# Design review: an antibody Fv against a Micromonospora dual OB domain protein

The site on this dual OB-containing domain protein from Micromonospora posed a problem of mixed chemistry. Its loops set histidines, glycines and asparagines beside aromatic and charged side chains, so a binder had to cover nonpolar surface while replacing the hydrogen bonds that polar groups made with water. All binding effects here were estimated from modeled structures, and neither was checked by experiment.

Target sequence: MLDIIDIPLLYPQPRGHQQENWVLDSSSRWVKAGSVTPSQISALAAISGPLWKNGWHTHNGLHDCLPAERADAADGSLKLIHLGHGLNLRVFVIGENFGNPRRRVQADFHFGGVQYNITVTDPIIEGAYRDRAIGEYALGASYLTISLGERFADERCHKFVAAIIGA

Starting Fv, numbered sequentially along each chain: VH: QVQLVQSGAEVQKPGASVKVSCKASGYTFTPISINWVRQATGQGLEWMGWMQLQNGSTGYAQKFQGRVTLTRNTSISTAYMELTSLRSEDTAVYYCATPGDDPDTDDKVLAYWGQGTLVTVSS VL: DIQLTQSPSSLSASVGDSVTITCRASQGSSDNLAWYQQRPGKVPEVLIYAASNRVSGVPSRFSGSGSGTDFTLTISSLQPEDVATYYCQKGSYNSITFGQGTRLEIK

A model of the two together, with the target as the first chain:
């Protein structure tokens, strides 16, 4: 049993003999439903394909969004990936030009032949890193939960790193 | 802070091409998008297109599709706008501009502007 | 593509007056409308973003309002330095559109 302390599960989605299969809830309400083994996490990560469609970027990101008209509901809104190495967190300041300076944490990583820069929304990770010196911070092997948001005001769906789980 | 410095004024004949450069500095870790906007004397602002410097992705305004080409040299943080088959109505100041570093304000709001490059097309 | 139509195209007013500039979008999608000021001989500068949020340092006499397709920039108590052309602007995922501009003069 890995010390993956409590991965919230939203509802059961069993697959034959794997009785504690789970799907993360995209809502703000997370409920613990069980624990997972390293092999269960690895199997879930192995079914993640590309992180939706690529080729679009916010000004501060890389492959971190797609046009809402190109988002396919059949692709789901959550993906789990495994990074054996190469996860970096960037800490930087945004909003200075509009008089609202604040710190942001982005994940910088390579997955499936693609380099990504995607905003981190994991509250634990943000809390640990946001107030550190501006720069980059290497993390060890990790599982990342990536979410795709609903249509935003810019007519895009944005990708977010919703959780970073030590492996 | 982000700064955009453009190449100097150009005089061209009809049918020629022009290439304007825009050097970006003062950003730290984020990809940067360069937008191109032109303004004829006494006229309004007209968006031409954008390019993401890090990976070369582009988008073009429909009016300029086929006549404008955006390129970059990442080693010197420079974007280029080339406009071909010039006509007298292409006489304008050409600006490069980039969004502010605040995704909550919309990354289409152009907070930083180059000083502008006057391109004059005359026979 | 969204079209933006400003009214009026130009206006002339006195110091101390209150003026209103409108911007109509051809279709509603979001309230991500921005307002720019371009003083004579200067580059454009952002005044308002997201319809109503003033950029830090912009005087409080500038205010933005509106939603959907109808947006308004109001300048209360005009000052001599407010002589400029004002533009509204929206973006979509693949484009940026400016209004045609409103030229403000002080009598």
């Amino acid at each position: 049993m890995l010390d993956i302390i409590d991965i919230p599960l939203l509802y059961p989605q069993p697959r034959g003999h794997q009785q504690e299969n789970w799907v993360l809830d995209s809502s703000s309400r997370w409920v613990k439903a069980g624990s997972v083994t390293p092999s269960q996490i690895s199997a879930l990560a192995a079914i993640s394909g590309p992180l939706w469609k690529n080729g679009w970027h916010t000004h501060n990101g890389l492959h971190d969004c797609l046009p809402a008209e190109r988002a396919d509901a059949a692709d789901g809104s959550l993906k789990l990936i495994h990074l054996g190495h190469g996860l970096n967190l960037r800490v930087f300041v945004i909003g200075e030009n509009f008089g609202n300076p604040r710190r942001r944490v982005q994940a910088d990583f390579h997955f499936g032949g693609v380099q990504y820069n995607i905003t981190v929304t994991d509250p634990i990770i943000e809390g640990a890193y946001r107030d550190r010196a501006i720069g980059e911070y290497a993390l060890g092997a990790s599982y990342l939960t990536i979410s795709l948001g609903e249509r935003f005001a810019d007519e895009r769906c944005h990708k977010f790193v919703a959780a970073i789980i030590g492996a | 802070q982000v700064q955009l410095v453009q190449s100097g004024a150009e005089v061209q004949k009809p049918g020629a091409s022009v290439k304007v450069s825009c050097k970006a500095s003062g950003y730290t870790f984020t990809p940067i998008s360069i937008n191109w906007v032109r303004q004829a004397t006494g006229q309004g602002l007209e968006w031409m297109g954008w390019m993401q410097l890090q990976n070369g992705s582009t988008g073009y305004a429909q009016k300029f599709q086929g006549r404008v080409t955006l390129t970059r040299n990442t080693s010197i943080s420079t974007a280029y706008m080339e406009l071909t088959s010039l006509r007298s109505e292409d006489t304008a100041v050409y600006y490069c501009a980039t969004p502010g570093d605040d995704p909550d304000t919309d990354d289409k709001v152009l907070a930083y502007w180059g000083q502008g490059t006057l391109v004059t097309v005359s026979s | 593509d969204i079209q933006l139509t400003q009214s009026p195209s130009s206006l002339s007013a006195s110091v101390g007056d209150s003026v209103t500039i409108t911007c109509r979008a051809s279709q509603g999608s979001s309230d991500n409308l921005a307002w720019y000021q371009q003083r004579p001989g200067k580059v454009p500068e952002v005044l308002i973003y997201a319809a109503s949020n003033r950029v830090s340092g912009v005087p409080s006499r500038f205010s933005g309002s509106g939603s959907g397709t109808d947006f308004t920039l109001t300048i209360s108590s005009l000052q001599p330095e407010d002589v400029a052309t004002y533009y509204c602007q929206k973006g979509s995922y693949n484009s940026i559109t400016f209004g045609q501009g409103t030229r403000l003069e002080i009598k």

## The histidine loop and its surroundings

The first candidate combined heavy-chain I32L and T105R. I32 had rested against target H59, while T105 had only grazed target F98. The variant was predicted to bind far less avidly than the starting baseline, and no reliable pose emerged. Altered branching beside H59 was a plausible cause, though the mutations were not separated.

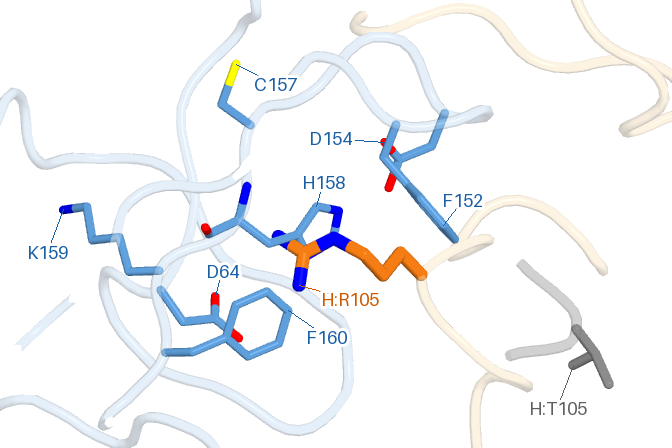
Heavy-chain T105R is overlaid on the earlier pose, with the old side chain gray, the new one orange and target residues, including F152, D154 and H158, blue. Each close-up shows one of several predicted models, with close polar atoms joined by dashes; the text counts only contacts that most of the models share.

Heavy-chain Q52V came with light-chain Y49I. Q52 had contacted target H57, and the framework residue Y49 had met target F98. Predicted binding worsened sharply, and the complex could not be placed with confidence. Small branched side chains may have lacked the reach of glutamine or the aromatic face of tyrosine.

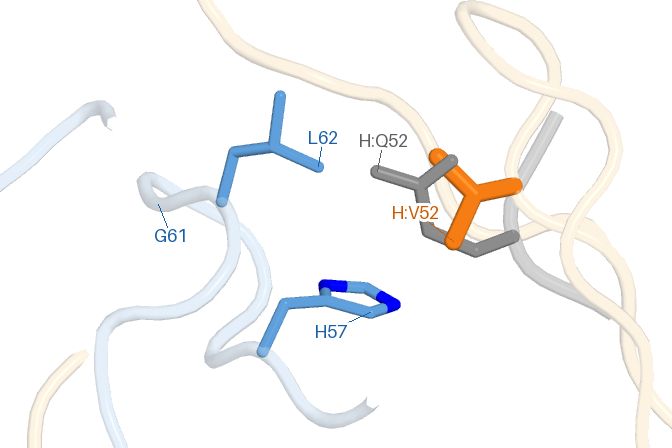
Heavy-chain Q52V is shown with target H57, G61 and L62.

Heavy-chain T30N and S57D replaced a threonine lying against target F92 and a serine hydrogen-bonded to target H57. Relative to the baseline, modeled binding improved greatly, and both mutations were carried forward. N30 still met F92, and D57 both hydrogen-bonded to H57 and pressed against it, although heavy-chain A111 loosened from target N97. A short carboxylate may have suited the imidazole better than a hydroxyl, but N30 could have shared the credit.

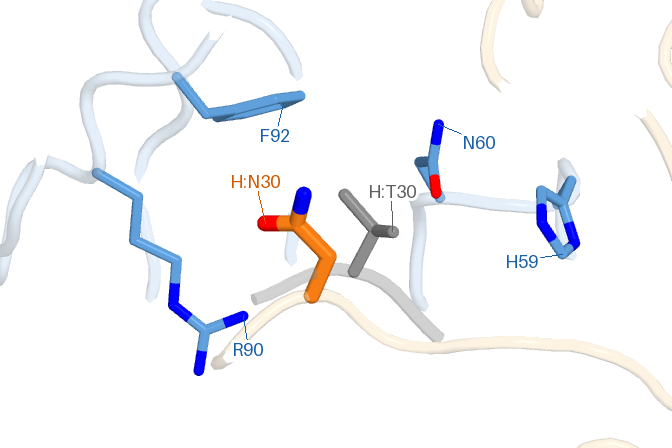
Heavy-chain T30N is shown with target H59, N60, R90 and F92.

## The R90 strand, H59 and the R156 flank

Heavy-chain P31Q was paired with light-chain Y93F. P31 had touched target N60, G61, L62 and N117, while Y93 had met target P67, E69 and R156, hydrogen-bonding to E69. The variant was expected to bind about as well as the baseline and was not adopted. Q31 reached R90 and made a backbone hydrogen bond to N60, and F93 exchanged E69 for target W56. Heavy-chain Q52 gained hydrogen bonds while heavy-chain F29 and P99 lost theirs, suggesting that gains and losses cancelled.

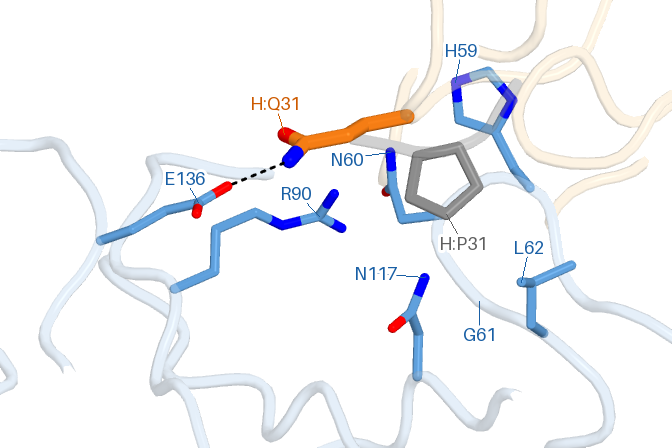
Heavy-chain P31Q is shown with target N60, G61, L62, R90 and N117.

The next candidate carried heavy-chain P99Y and light-chain S92K. P99 had held target H59 through packing and a backbone hydrogen bond, whereas S92 had no steady partner. Computed binding worsened greatly, with no dependable pose. The tyrosine may have been too bulky for the space beside H59.

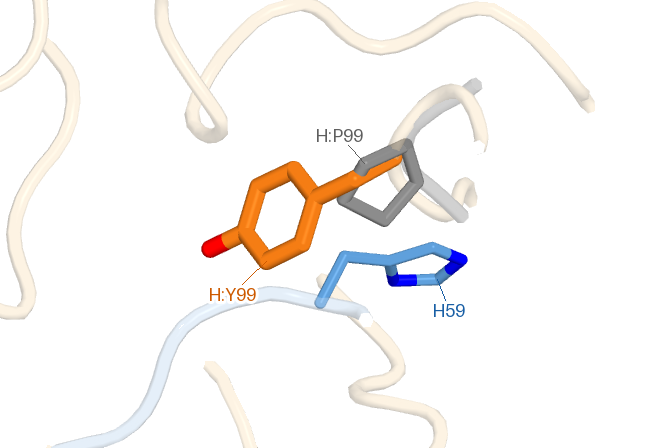
Heavy-chain P99Y is shown with target H59.

Heavy-chain F29Q accompanied light-chain V55W. F29 had lain across target R90, F92, I134, G135 and E136, with a backbone hydrogen bond to R90, and V55 had touched target F98. Against the baseline, predicted binding deteriorated severely. Without a trustworthy pose, lost aromatic packing and crowding at F98 both remained possible explanations.

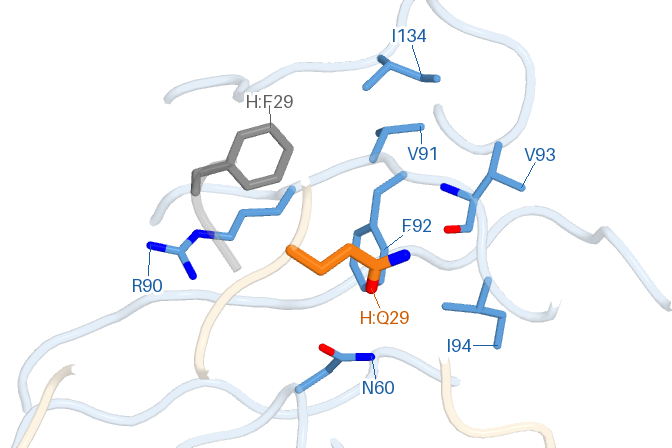
Heavy-chain F29Q is overlaid on the earlier pose near target R90, F92 and I134.

Heavy-chain D107K and light-chain S29K each introduced a lysine. D107 had formed a salt bridge with target R156, touched target T58 and H59, and hydrogen-bonded to the H59 backbone. S29 had brushed target E155. The variant was predicted to bind much less avidly than the baseline. Its placement was uncertain, but reversing the charge beside R156 probably turned attraction into repulsion.

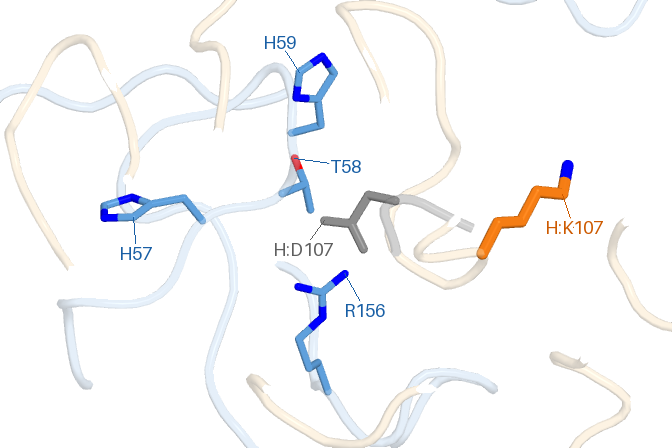
Heavy-chain D107K is overlaid on the earlier pose near target T58, H59 and R156.

## Where CDR-H3 met the target

Heavy-chain D101F and D107N removed negative charge from CDR-H3. D101 had contacted target I94 and hydrogen-bonded along target G95 to N97, close to the like charge of E96, while D107 had linked target H59 and R156. Modeled binding worsened steeply, and no convincing complex resulted. Losing the salt bridge or the polar contacts of D101 may have outweighed any relief of repulsion.

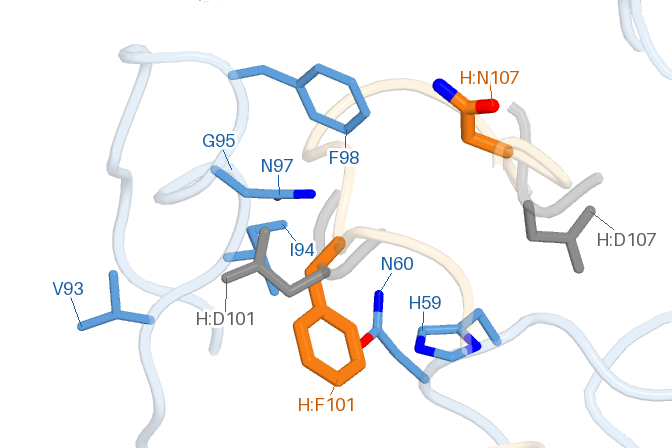
Heavy-chain D101F and D107N are shown with target H59, I94, G95 and N97.

Heavy-chain D57E and P103N altered the residues that had engaged target H57 and I94, respectively. Relative to the baseline, computed binding deteriorated greatly. E57 hydrogen-bonded to target W56 instead, N103 bonded to target T58, and heavy-chain F29 and P31 lost some packing. The new bonds seemed to come at the cost of a shifted fit.

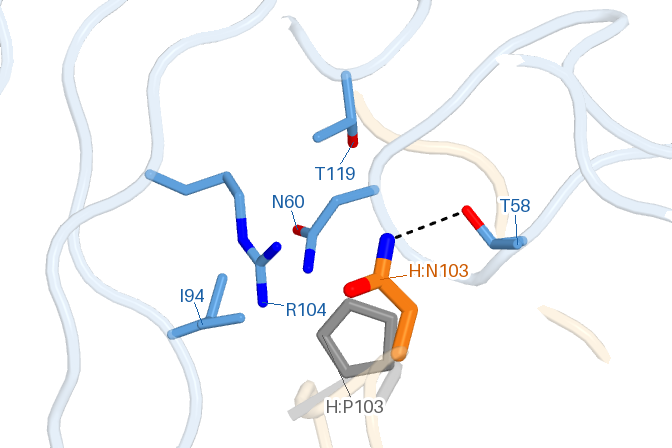
Heavy-chain P103N is shown with target T58, N60 and I94.

Heavy-chain P99R and light-chain Y49K put positive charges where proline had met target H59 and tyrosine had met target F98. This variant was expected to bind far less avidly than the baseline, and it yielded no reliable pose. Long, flexible cations were plausibly poor substitutes for rings in these close contacts.

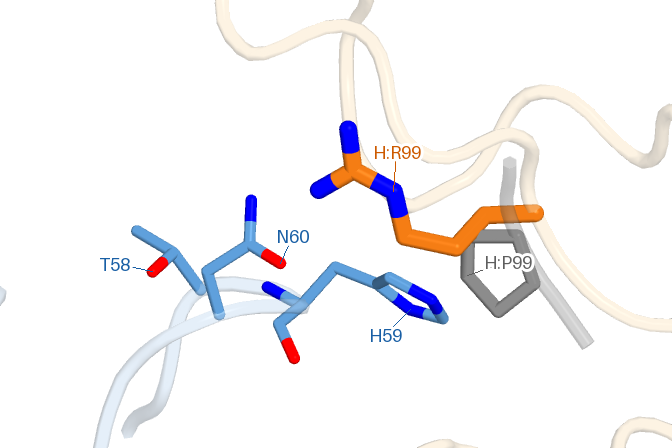
Heavy-chain P99R is shown with target T58, H59 and N60.

Heavy-chain T105R returned, now with heavy-chain A111V. T105 and A111 had only skimmed target F98 and N97, respectively. Predicted binding improved, and both mutations entered the baseline. V111 nestled against N97 and F98, and heavy-chain Y112 gained a hydrogen bond to N97, although light-chain S30 let go of target A153. R105 found no steady partner, so the added bulk of valine was the likelier contributor, though it was not tested alone. The result also pointed to I32L as the first candidate's problem.

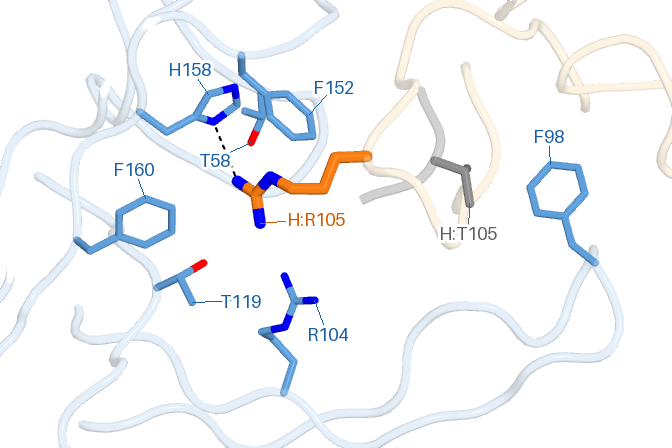
Heavy-chain T105R is shown with target T58, F98, F152 and H158.

## Across the heavy-chain loops

Heavy-chain N55Y was combined with light-chain V55I. N55 had made glancing contact with target H57, L62 and H63, and V55 had leaned on target F98. Compared with the new baseline, modeled binding deteriorated. I55 retained F98, while Y55 met target L62 and Q115 and hydrogen-bonded to target D108 and N117. Heavy-chain F29 and P31 lost some packing, however, suggesting that the tyrosine made room at the expense of CDR-H1.

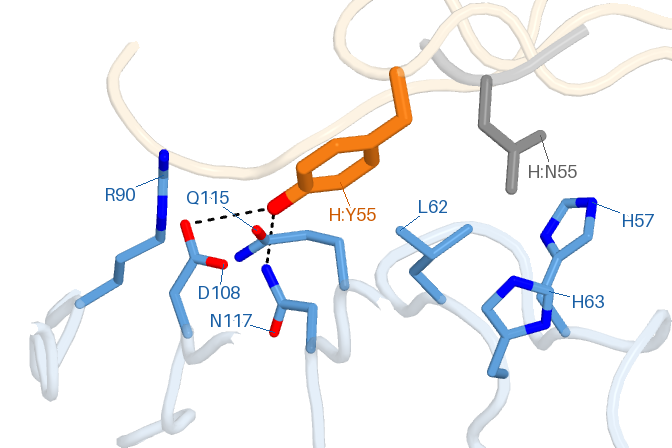
Heavy-chain N55Y is shown with target L62, D108, Q115 and N117.

Heavy-chain P103G came with heavy-chain D107P. P103 had no steady contact in this baseline, while D107 still engaged target T58, H59 and R156. The variant was predicted to bind far less avidly, and its pose was unresolved. Proline removed the carboxylate, and either mutation could have reshaped CDR-H3.

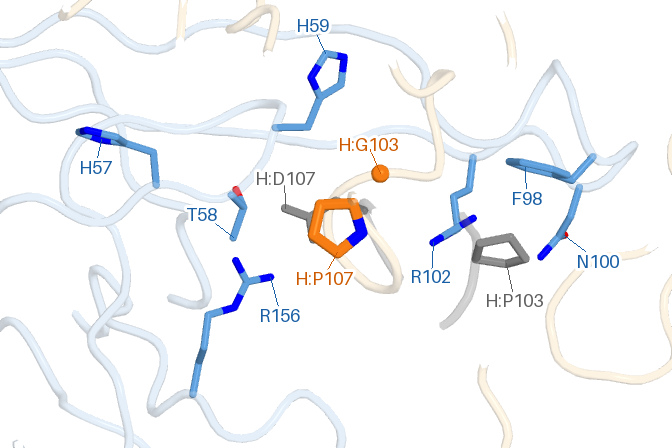
Heavy-chain P103G and D107P are overlaid on the earlier pose near target T58, H59, F98 and R156.

Heavy-chain F29D and D57E changed the ring spanning target R90, F92 and I134 to E136, and the aspartate bonded to target H57. Computed binding worsened greatly. D29 kept only the backbone hydrogen bond to R90, and E57 left H57, barely reaching target H63. Lost aromatic surface and an overlong acid probably both mattered.

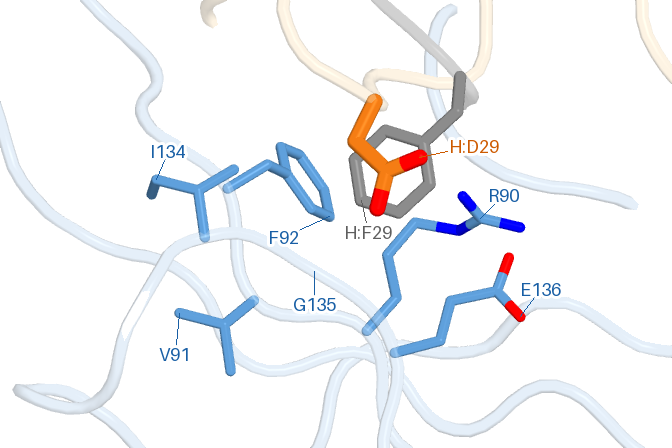
Heavy-chain F29D is shown with target R90, F92, I134 and E136.

Heavy-chain Q52T and D57Q changed neighbors of target H57: Q52 had touched it and target L62, and D57 had hydrogen-bonded to it. Relative to the baseline, predicted binding deteriorated sharply. T52 now bonded to H57, Q57 turned to the backbone of target G55, and heavy-chain F29 lost its hydrogen bond and some packing. Rearrangement around H57 appeared to have spread to CDR-H1.

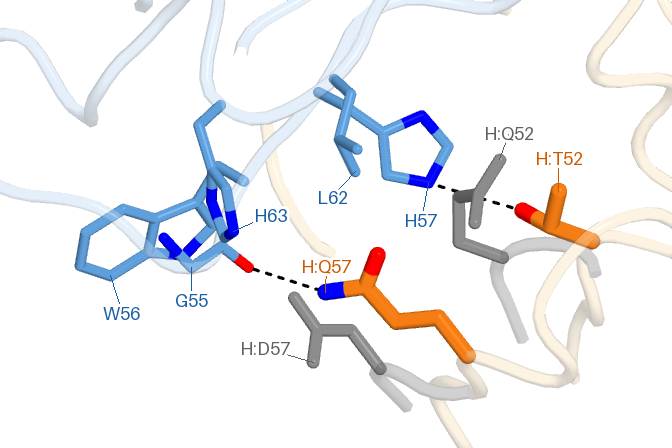
Heavy-chain D57Q and Q52T are shown with target G55, W56, H57 and L62.

## The whole interface

The best design carried heavy-chain T30N, S57D, T105R and A111V with an unchanged light chain. It had a confidently modeled interface and was predicted to bind far better than the start.

Final Fv: VH: QVQLVQSGAEVQKPGASVKVSCKASGYTFNPISINWVRQATGQGLEWMGWMQLQNGDTGYAQKFQGRVTLTRNTSISTAYMELTSLRSEDTAVYYCATPGDDPDRDDKVLVYWGQGTLVTVSS VL: DIQLTQSPSSLSASVGDSVTITCRASQGSSDNLAWYQQRPGKVPEVLIYAASNRVSGVPSRFSGSGSGTDFTLTISSLQPEDVATYYCQKGSYNSITFGQGTRLEIK

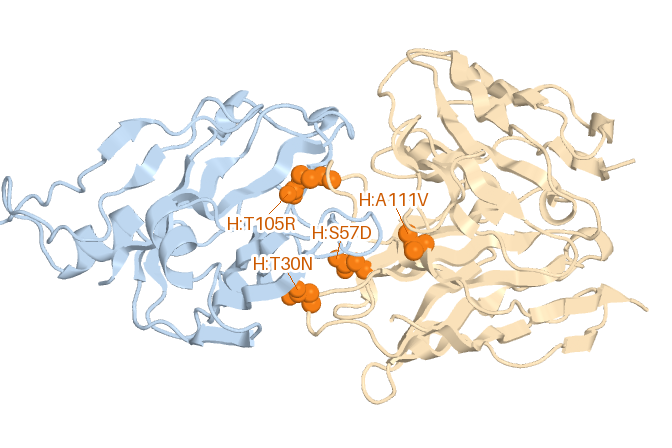
The final complex shows the target in pale blue and the binder in pale orange, with side chains that differ from the start as orange spheres.

The predictions favored a close fit around target H57 and H59, with a short acid at heavy-chain position 57 and heavy-chain I32, Q52 and P99 retained. They also favored an aromatic ring at heavy-chain position 29, against target R90 and F92, and aspartate at heavy-chain position 107, linking target H59 and R156. At target N97 and F98, they preferred modest hydrophobic bulk at heavy-chain position 111, supported by heavy-chain Y112 and light-chain Y49 and V55. Heavy-chain P31 and light-chain Y93 tolerated a joint change.

The predictions disfavored candidates that lengthened heavy-chain D57, enlarged heavy-chain P99, made heavy-chain F29 polar or removed the charge of heavy-chain D107. Because mutations came in pairs, each preference remained an inference. New hydrogen bonds did not improve predicted binding when established CDR-H1 contacts were lost alongside them.